This site on a bacterial 8-oxo-dGTP diphosphatase posed a problem of mixed chemistry. Acidic residues on a helix lay beside strands bearing lysines, histidines and aspartates, with valine, leucine and phenylalanine among them. A binder had to accommodate both signs of charge as well as nonpolar surface.

Target sequence: MKVVKVTGAIIQNKNKFLICRRGPNEKASGYWEFPGGKLELNETLEDCMLRELKEELCIDGVLHSLYDNYSFKAKEVTYDLYFFRIKKYHGKLTKTVHDAIKWVELKDFDNYSFLPGDEPLITKLKKDDNI

Starting antibody Fv: VH: QVQLQESGPGLVAPSQSLSITCTVSGFSLTKYLVNWVRQPPGKGLEWLGMIDVDGDTDYNSALKSRLSISKDNSKSQVFLKMNSLHTDDTARYYCAREQLGGLAYWGQGTTVTVSS VL: DIVLTQSPASLSASVGETVTITCRASGNVGYNLAWYQQKQGKSPQLLVYYVSNLLDGVPSRFSGSGSGTQYSLKINSLQPDDFGSYYCQHHDDTITFGGGTKLEIK

Backbone model:
């Protein structure tokens, strides 16, 4: 069983969350996700999260905390997912690999098709009275 | 090879001010937060405050009126200042780099004794 | 402000024994709990991050667990090098340490 560690970012402004749509040349094109990516060799989870924010959105993020961690099985790969809350960021949000980015309230998430691996996070966010 | 090293005055009289310098190497103060922690003799760890990559600070609420943390990114230095010293401020003072939800790298600490 | 209460405050044990140190939080700290070891006269050393992840080089006889407000550090088969003080720590915008647990040789 192959295990792949993946980071994802929860970027929040008041009651809205940043979500990103996968571009036409990627697997699961058109699905929405929390921005992030796979851990690289010799990289901590936190360094991975910051690197992905820079690469995908052109921002320098400051992490707040680890919000959720869980496994997701797809085919012959187990994804070990780590979702970090972002305290703040510097720079102008600029999509690089995604074909859309949007600020969306949780109550409106049902209007978007998310990657299956992100659905447990969304369920947790919707139940969280402190978010 | 991440390193932090504290340098302080050693002995200070009550009512005076304490200044400690943390010199860092192997990382940039523009990328990592630095925290200050102290430990009185025979007692536990007490967080004092932190300075983030932008120079924003947070402090232990009980000590906030007496504390000031600043830094100079170009010199790779973080500064702790504490005013109005009491004998209860006698402790070993540490600077530490935050990572992995904790303080992954510590200096060796510097002992400050507040005594007349 | 979160308050962390460690128990026991001190503990005597023999080499080869298994011990558990607990940390209770005054509110939900989630995954953001760490454990430190401090040997006499030395700086604290991070052992466990995000509740249960061992820092590289930490022996596998150490394990962290817990959720919500109740957390534990377990040390299996104590070695002479394991004696010292242990602290739990929570972080959010600030850092809070537990009061510590002193582990002494019996």

All structures and binding effects described here were computed with a model, and none was measured. Binder residues carry the prefix H: (heavy chain) or L: (light chain), target residues have no prefix, and numbering is sequential along each chain.

In the starting complex, H:Asp52, H:Asp54 and H:Asp56 surrounded Lys88, while H:Tyr32 and CDR-H3 met the stretch from Thr44 to Asp47. The light chain lay mainly along the strand from His64 to Asn69. Each design was compared with its parent sequence, the best found up to that point.

## Design 1: H:Y32H, L:Y31M

Computed binding went down with H:Y32H and L:Y31M, and neither was kept. In CDR-H1, H:Tyr32 had hydrogen-bonded to Asp47, whereas histidine found no lasting partner. In CDR-L1, methionine preserved the packing of L:Tyr31 against Leu66 and Asn69 but lost its hydrogen bond to Asp68. A new salt bridge from H:Asp52 to Lys87 apparently did not make up for the lost bonds to the target's carboxylates.

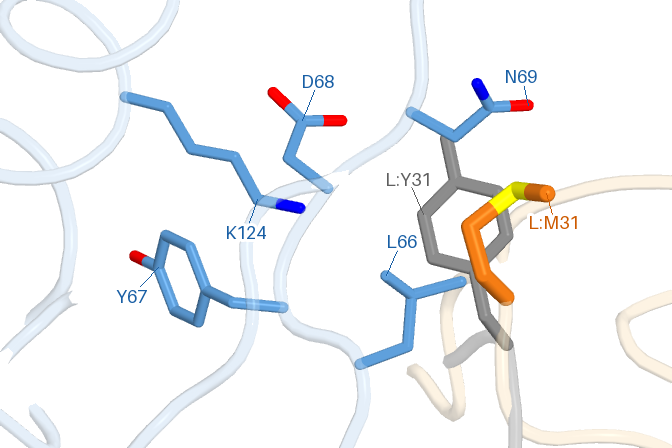
L:Y31M near Leu66, Asp68 and Asn69, with the old side chain gray, the new one orange and target residues blue. Dashes in these pictures mark polar contacts in a single prediction; a bond that most other predictions lack is treated as absent in the text.

## Design 2: H:L100M, L:Y50V, L:D93N

The combination of H:L100M, L:Y50V and L:D93N underperformed badly in silico and was dropped. In the parent, H:Leu100 had rested on Thr44, L:Asp93 had hydrogen-bonded to His64, and L:Tyr50 had bonded to Glu46 while covering Leu66 and Phe84. The variant could not be placed reliably, leaving its contacts unknown. Valine lacks tyrosine's reach and hydroxyl, making it a plausible but unproven cause.

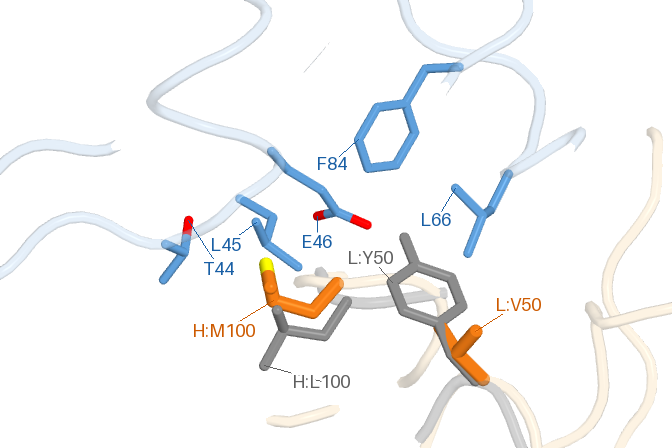
H:L100M and L:Y50V laid onto the parent's pose, near Thr44, Glu46, Leu66 and Phe84.

## Design 3: H:D54Y, L:H91R, L:D93P

Together, H:D54Y, L:H91R and L:D93P were predicted to stabilize the complex, and this design became the parent sequence. In CDR-H2, H:Asp54 had formed a salt bridge with Lys88 and a hydrogen bond to His90. Tyrosine instead lay against Val62 and His90 and bonded to the Asp60 backbone. In CDR-L3, arginine retained histidine's bond to the His64 backbone, while proline exchanged aspartate's hydrogen bond to His64 for packing.

With other aspartates available to Lys88, covering nonpolar surface may have been worth more than another charge pair, although no replacement was tested alone.

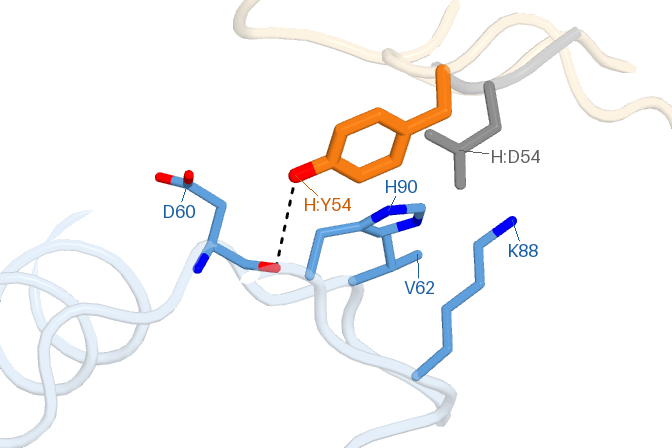
H:D54Y among Asp60, Val62, Lys88 and His90.

## Design 4: H:D58E, H:G101K, L:Y31W

With H:D58E, H:G101K and L:Y31W, the modelled interaction got much weaker, so the parent stood. H:Asp58 had paired with Lys87, the H:Gly101 backbone had bonded to Glu46, and L:Tyr31 had lain along Leu66 to Asn69, bonding to Asp68 and the Asn69 backbone. All the replacements were larger, so crowding was possible, but no dependable structure emerged to show it.

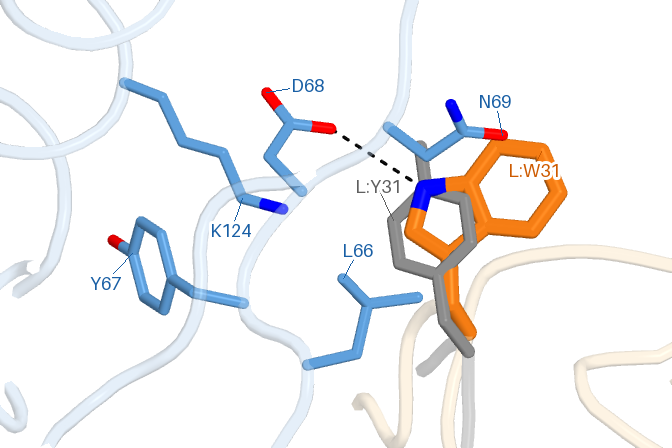
L:Y31W beside Leu66, Tyr67, Asp68 and Asn69.

## Design 5: H:Y54A, L:Y50R

The design carrying H:Y54A and L:Y50R was far inferior by the score and was discarded. Its position on the target was uncertain. Alanine removed the ring that had covered Val62 and His90, and arginine put a charge where L:Tyr50 had met Leu66 and Phe84. Either might have outweighed any attraction between arginine and Glu46.

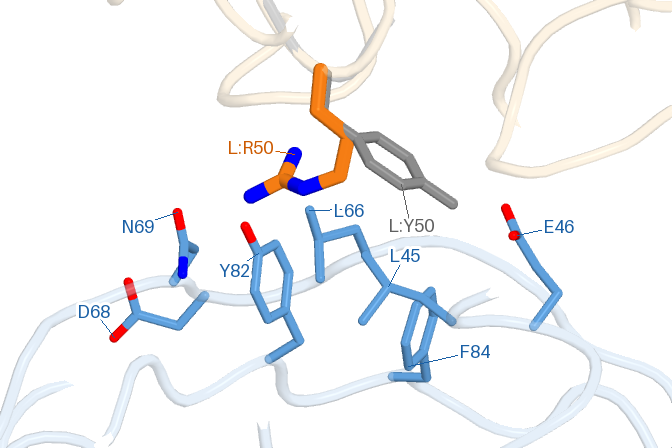
L:Y50R superimposed on the parent's pose, near Glu46, Leu66, Asp68 and Phe84.

## Design 6: H:Y54K, L:D92S

H:Y54K with L:D92S sent computed binding sharply down, leaving the parent unchanged. Lysine formed a salt bridge with Asp60 and still touched His90, but gave up tyrosine's Val62 contact and backbone hydrogen bond. Both aspartate and serine at L:92 only grazed the target around His64. The loss of the ring therefore seemed the likelier cause, and neither the new charge pair nor extra packing by H:Asp56 and L:Asn32 rescued the design.

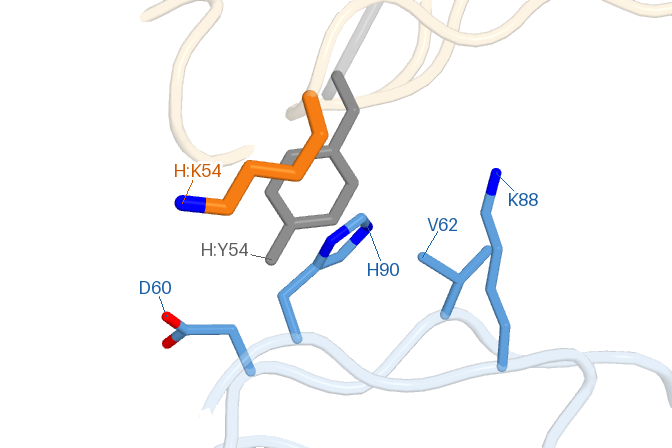
H:Y54K with Asp60, Val62, Lys88 and His90.

## Design 7: H:L100Y

The single replacement H:L100Y greatly outperformed the parent in silico and was carried forward. Like leucine, this CDR-H3 tyrosine sat against Thr44 and bonded to Glu46 through its backbone. The new contacts appeared elsewhere: H:Gln99 hydrogen-bonded to Asp47, and L:Tyr50 packed against Glu46. The flat, more polar side chain may have settled the loop against the acidic helix, though its own contacts did not explain so large a gain.

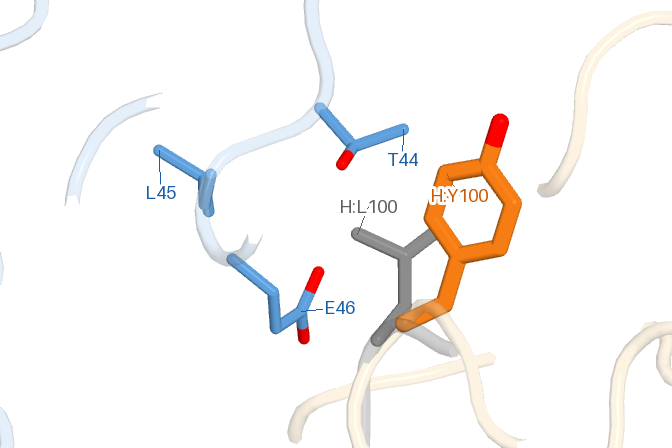
H:L100Y next to Thr44, Leu45 and Glu46.

## Design 8: H:Y54F, L:Y31L

The modelled interaction got stronger with H:Y54F and L:Y31L, and both entered the parent sequence. Phenylalanine lost the bond to the Asp60 backbone but nestled among Asp60, Val62, Lys88, Tyr89 and His90, and H:Asp52 gained contact with Val62. Leucine stayed against Leu66, Asp68 and Asn69 without tyrosine's hydrogen bonds or its Tyr67 contact. The bond from H:Gln99 to Asp47 also disappeared.

Better packing around H:54 plausibly outweighed the missing hydrogen bonds, which often contribute little where water can replace them. The shares of the two replacements remained unresolved.

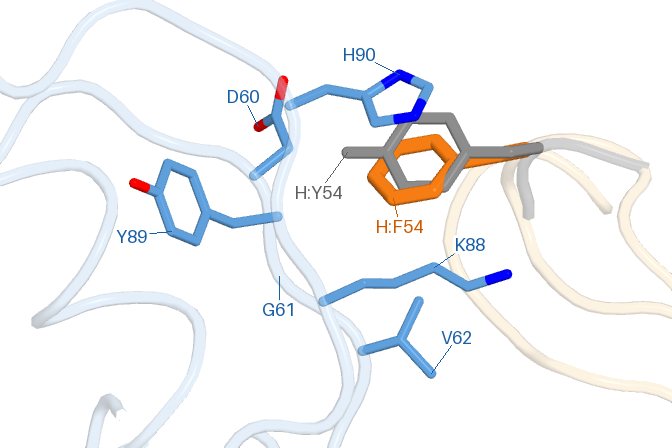
H:Y54F amid Asp60, Val62, Lys88, Tyr89 and His90.

## Design 9: H:Y100V, H:G101V, L:D92G

H:Y100V, H:G101V and L:D92G were predicted to destabilize the complex severely and were not retained. H:Tyr100 and H:Gly101 had both bonded to Glu46 through their backbones, whereas the valines merely touched it, H:Val101 only faintly. Thr44 lost its packing with H:100 and its bond to H:Gln99, and the backbone bond from L:92 to His64 vanished. Adjacent beta-branched residues may have distorted CDR-H3, showing how side chains can matter even to backbone contacts.

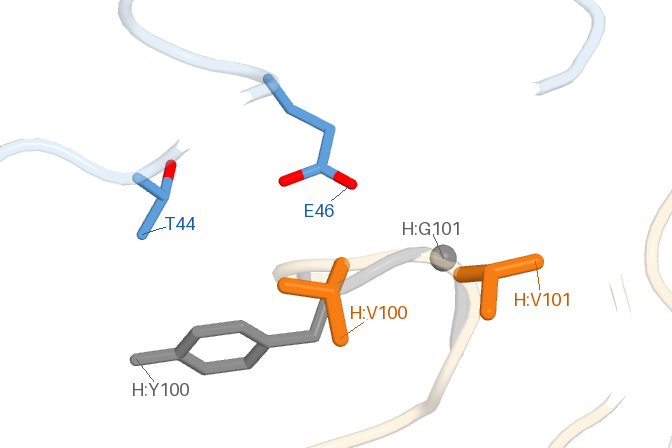
H:Y100V and H:G101V beside Thr44 and Glu46.

## Design 10: L:D92Q

Computed binding stayed about level with L:D92Q, and the parent was kept. The aspartate's backbone had bonded to His64, while glutamine only brushed His64 and Ser65. Neither that bond nor the negative charge appeared essential, which pointed tentatively to the heavy-chain replacements as the trouble in designs 6 and 9.

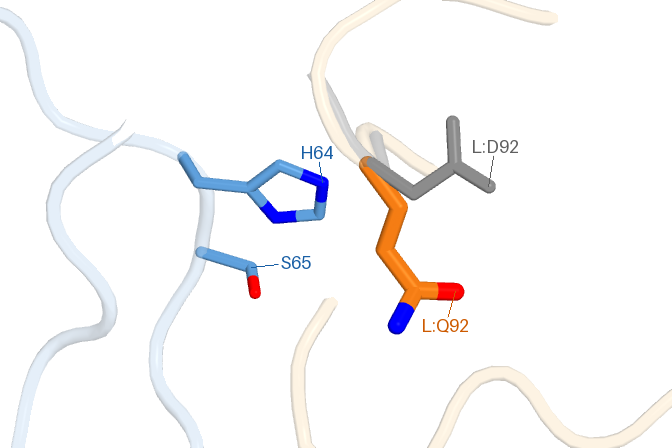
L:D92Q near His64 and Ser65.

## Design 11: H:D58Y

H:D58Y roughly matched the parent by the score and was not adopted. The aspartate's salt bridge with Lys87 gave way to tyrosine packing on that lysine and hydrogen-bonding to Lys88. Lysine offers both a charged tip and a hydrocarbon stem, and the two ways of engaging this pair seemed to be of similar value.

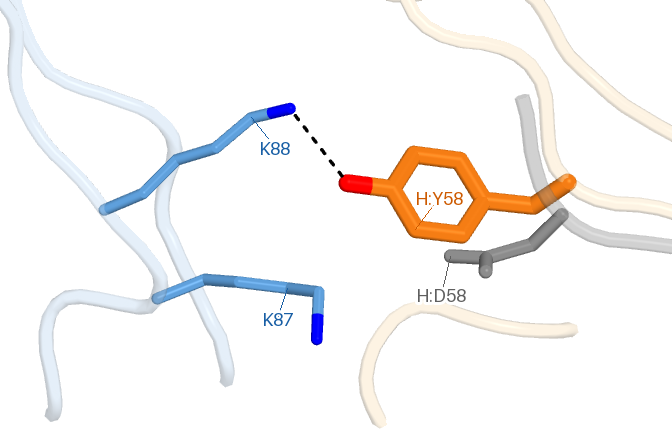
H:D58Y with Lys87 and Lys88.

## Design 12: L:N32Q

L:N32Q underperformed in silico, so asparagine stayed. L:Asn32 had contacted Ser65 and Leu66 and hydrogen-bonded to the Leu66 backbone, but glutamine kept only the Ser65 contact. A strand's backbone has little freedom to adjust, so the extra methylene probably moved the amide out of bonding position.

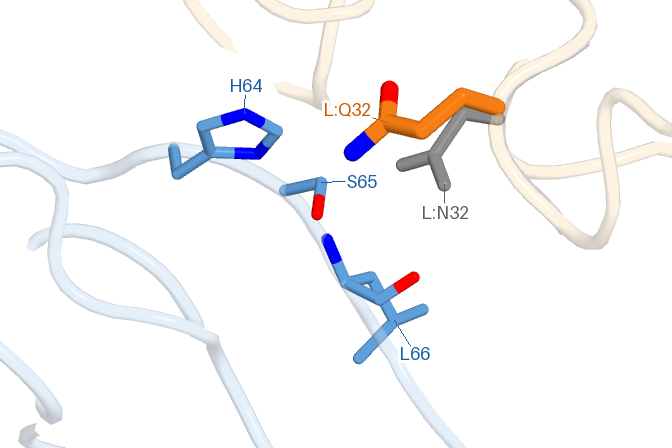
L:N32Q alongside His64, Ser65 and Leu66.

## Design 13: H:F54S

On its own, H:F54S made the modelled interaction far weaker and was rejected. Serine hydrogen-bonded to Lys88 and touched His90, but lost phenylalanine's contacts with Asp60, Val62 and Tyr89. H:Asp52 also came away from Val62. This isolated replacement gave the clearest sign that the patch favored a broad nonpolar side chain over a small polar one.

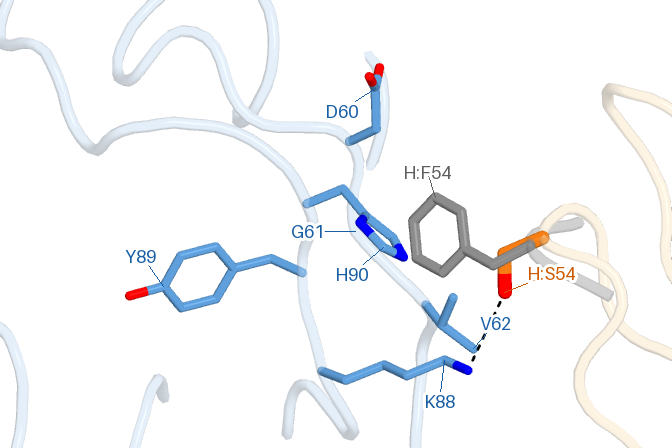
H:F54S among Asp60, Val62, Lys88, Tyr89 and His90.

## Design 14: H:L33G, H:D52E, H:F54Y

The set H:L33G, H:D52E and H:F54Y was inferior by the score, and the parent remained. Glycine lost the faint contact of H:Leu33 with Val62. Glutamate kept the contacts of H:Asp52 and added a salt bridge with Lys87, while tyrosine packed only against Val62 and His90. L:Arg91 lost its bond to the Leu63 backbone. The narrower packing at H:54 agreed with design 8, but any of the replacements could have contributed.

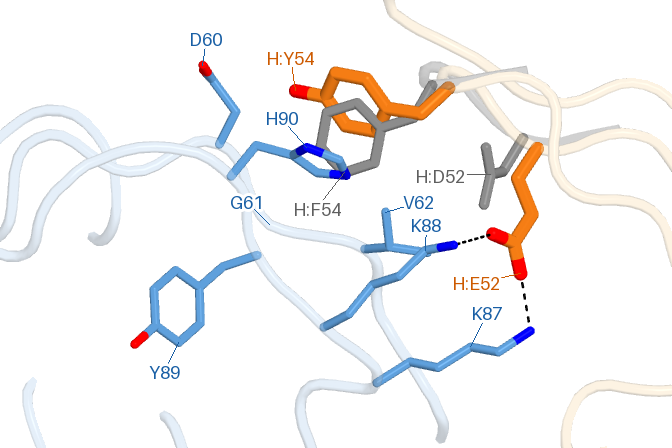
H:F54Y and H:D52E near Asp60, Val62, Lys87, Lys88 and His90.

## The final sequence

Design 8 was the best overall, with a confidently predicted interface and computed binding far above that of the starting Fv. It carried H:D54F, H:L100Y, L:Y31L, L:H91R and L:D93P.

Final Fv: VH: QVQLQESGPGLVAPSQSLSITCTVSGFSLTKYLVNWVRQPPGKGLEWLGMIDVFGDTDYNSALKSRLSISKDNSKSQVFLKMNSLHTDDTARYYCAREQYGGLAYWGQGTTVTVSS VL: DIVLTQSPASLSASVGETVTITCRASGNVGLNLAWYQQKQGKSPQLLVYYVSNLLDGVPSRFSGSGSGTQYSLKINSLQPDDFGSYYCQHRDPTITFGGGTKLEIK

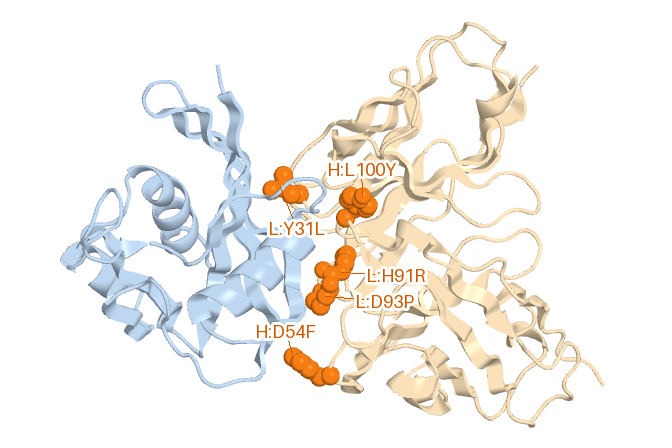
The whole final complex, with the target pale blue, the binder pale orange and side chains that differ from the start as orange spheres.

## What the predictions favored

The best-supported preferences were aromatic: phenylalanine at H:54 for the patch around Val62 and His90, and tyrosine at H:100 beside Thr44. The favored design also held Glu46 through the backbones of H:Tyr100 and H:Gly101 and through L:Tyr50, whose ring covered Leu66 and Phe84. H:Tyr32 and H:Gln99 bonded to Asp47 and Thr44, and aspartates at H:52, H:56 and H:58 paired with Lys87 or Lys88.

Along the strand from Leu63 to Asn69, the predictions favored the short amide of L:Asn32. Leucine at L:31, arginine at L:91 and proline at L:93 were supported only in combinations. L:92 tolerated glutamine, and H:58 tolerated tyrosine.

The predictions argued against small or charged residues at H:54 and a longer amide at L:32. Less directly, they discouraged replacing L:Tyr50, enlarging H:Gly101 or placing valines at H:100 and H:101. New salt bridges did not rescue designs that gave up aromatic packing at H:54.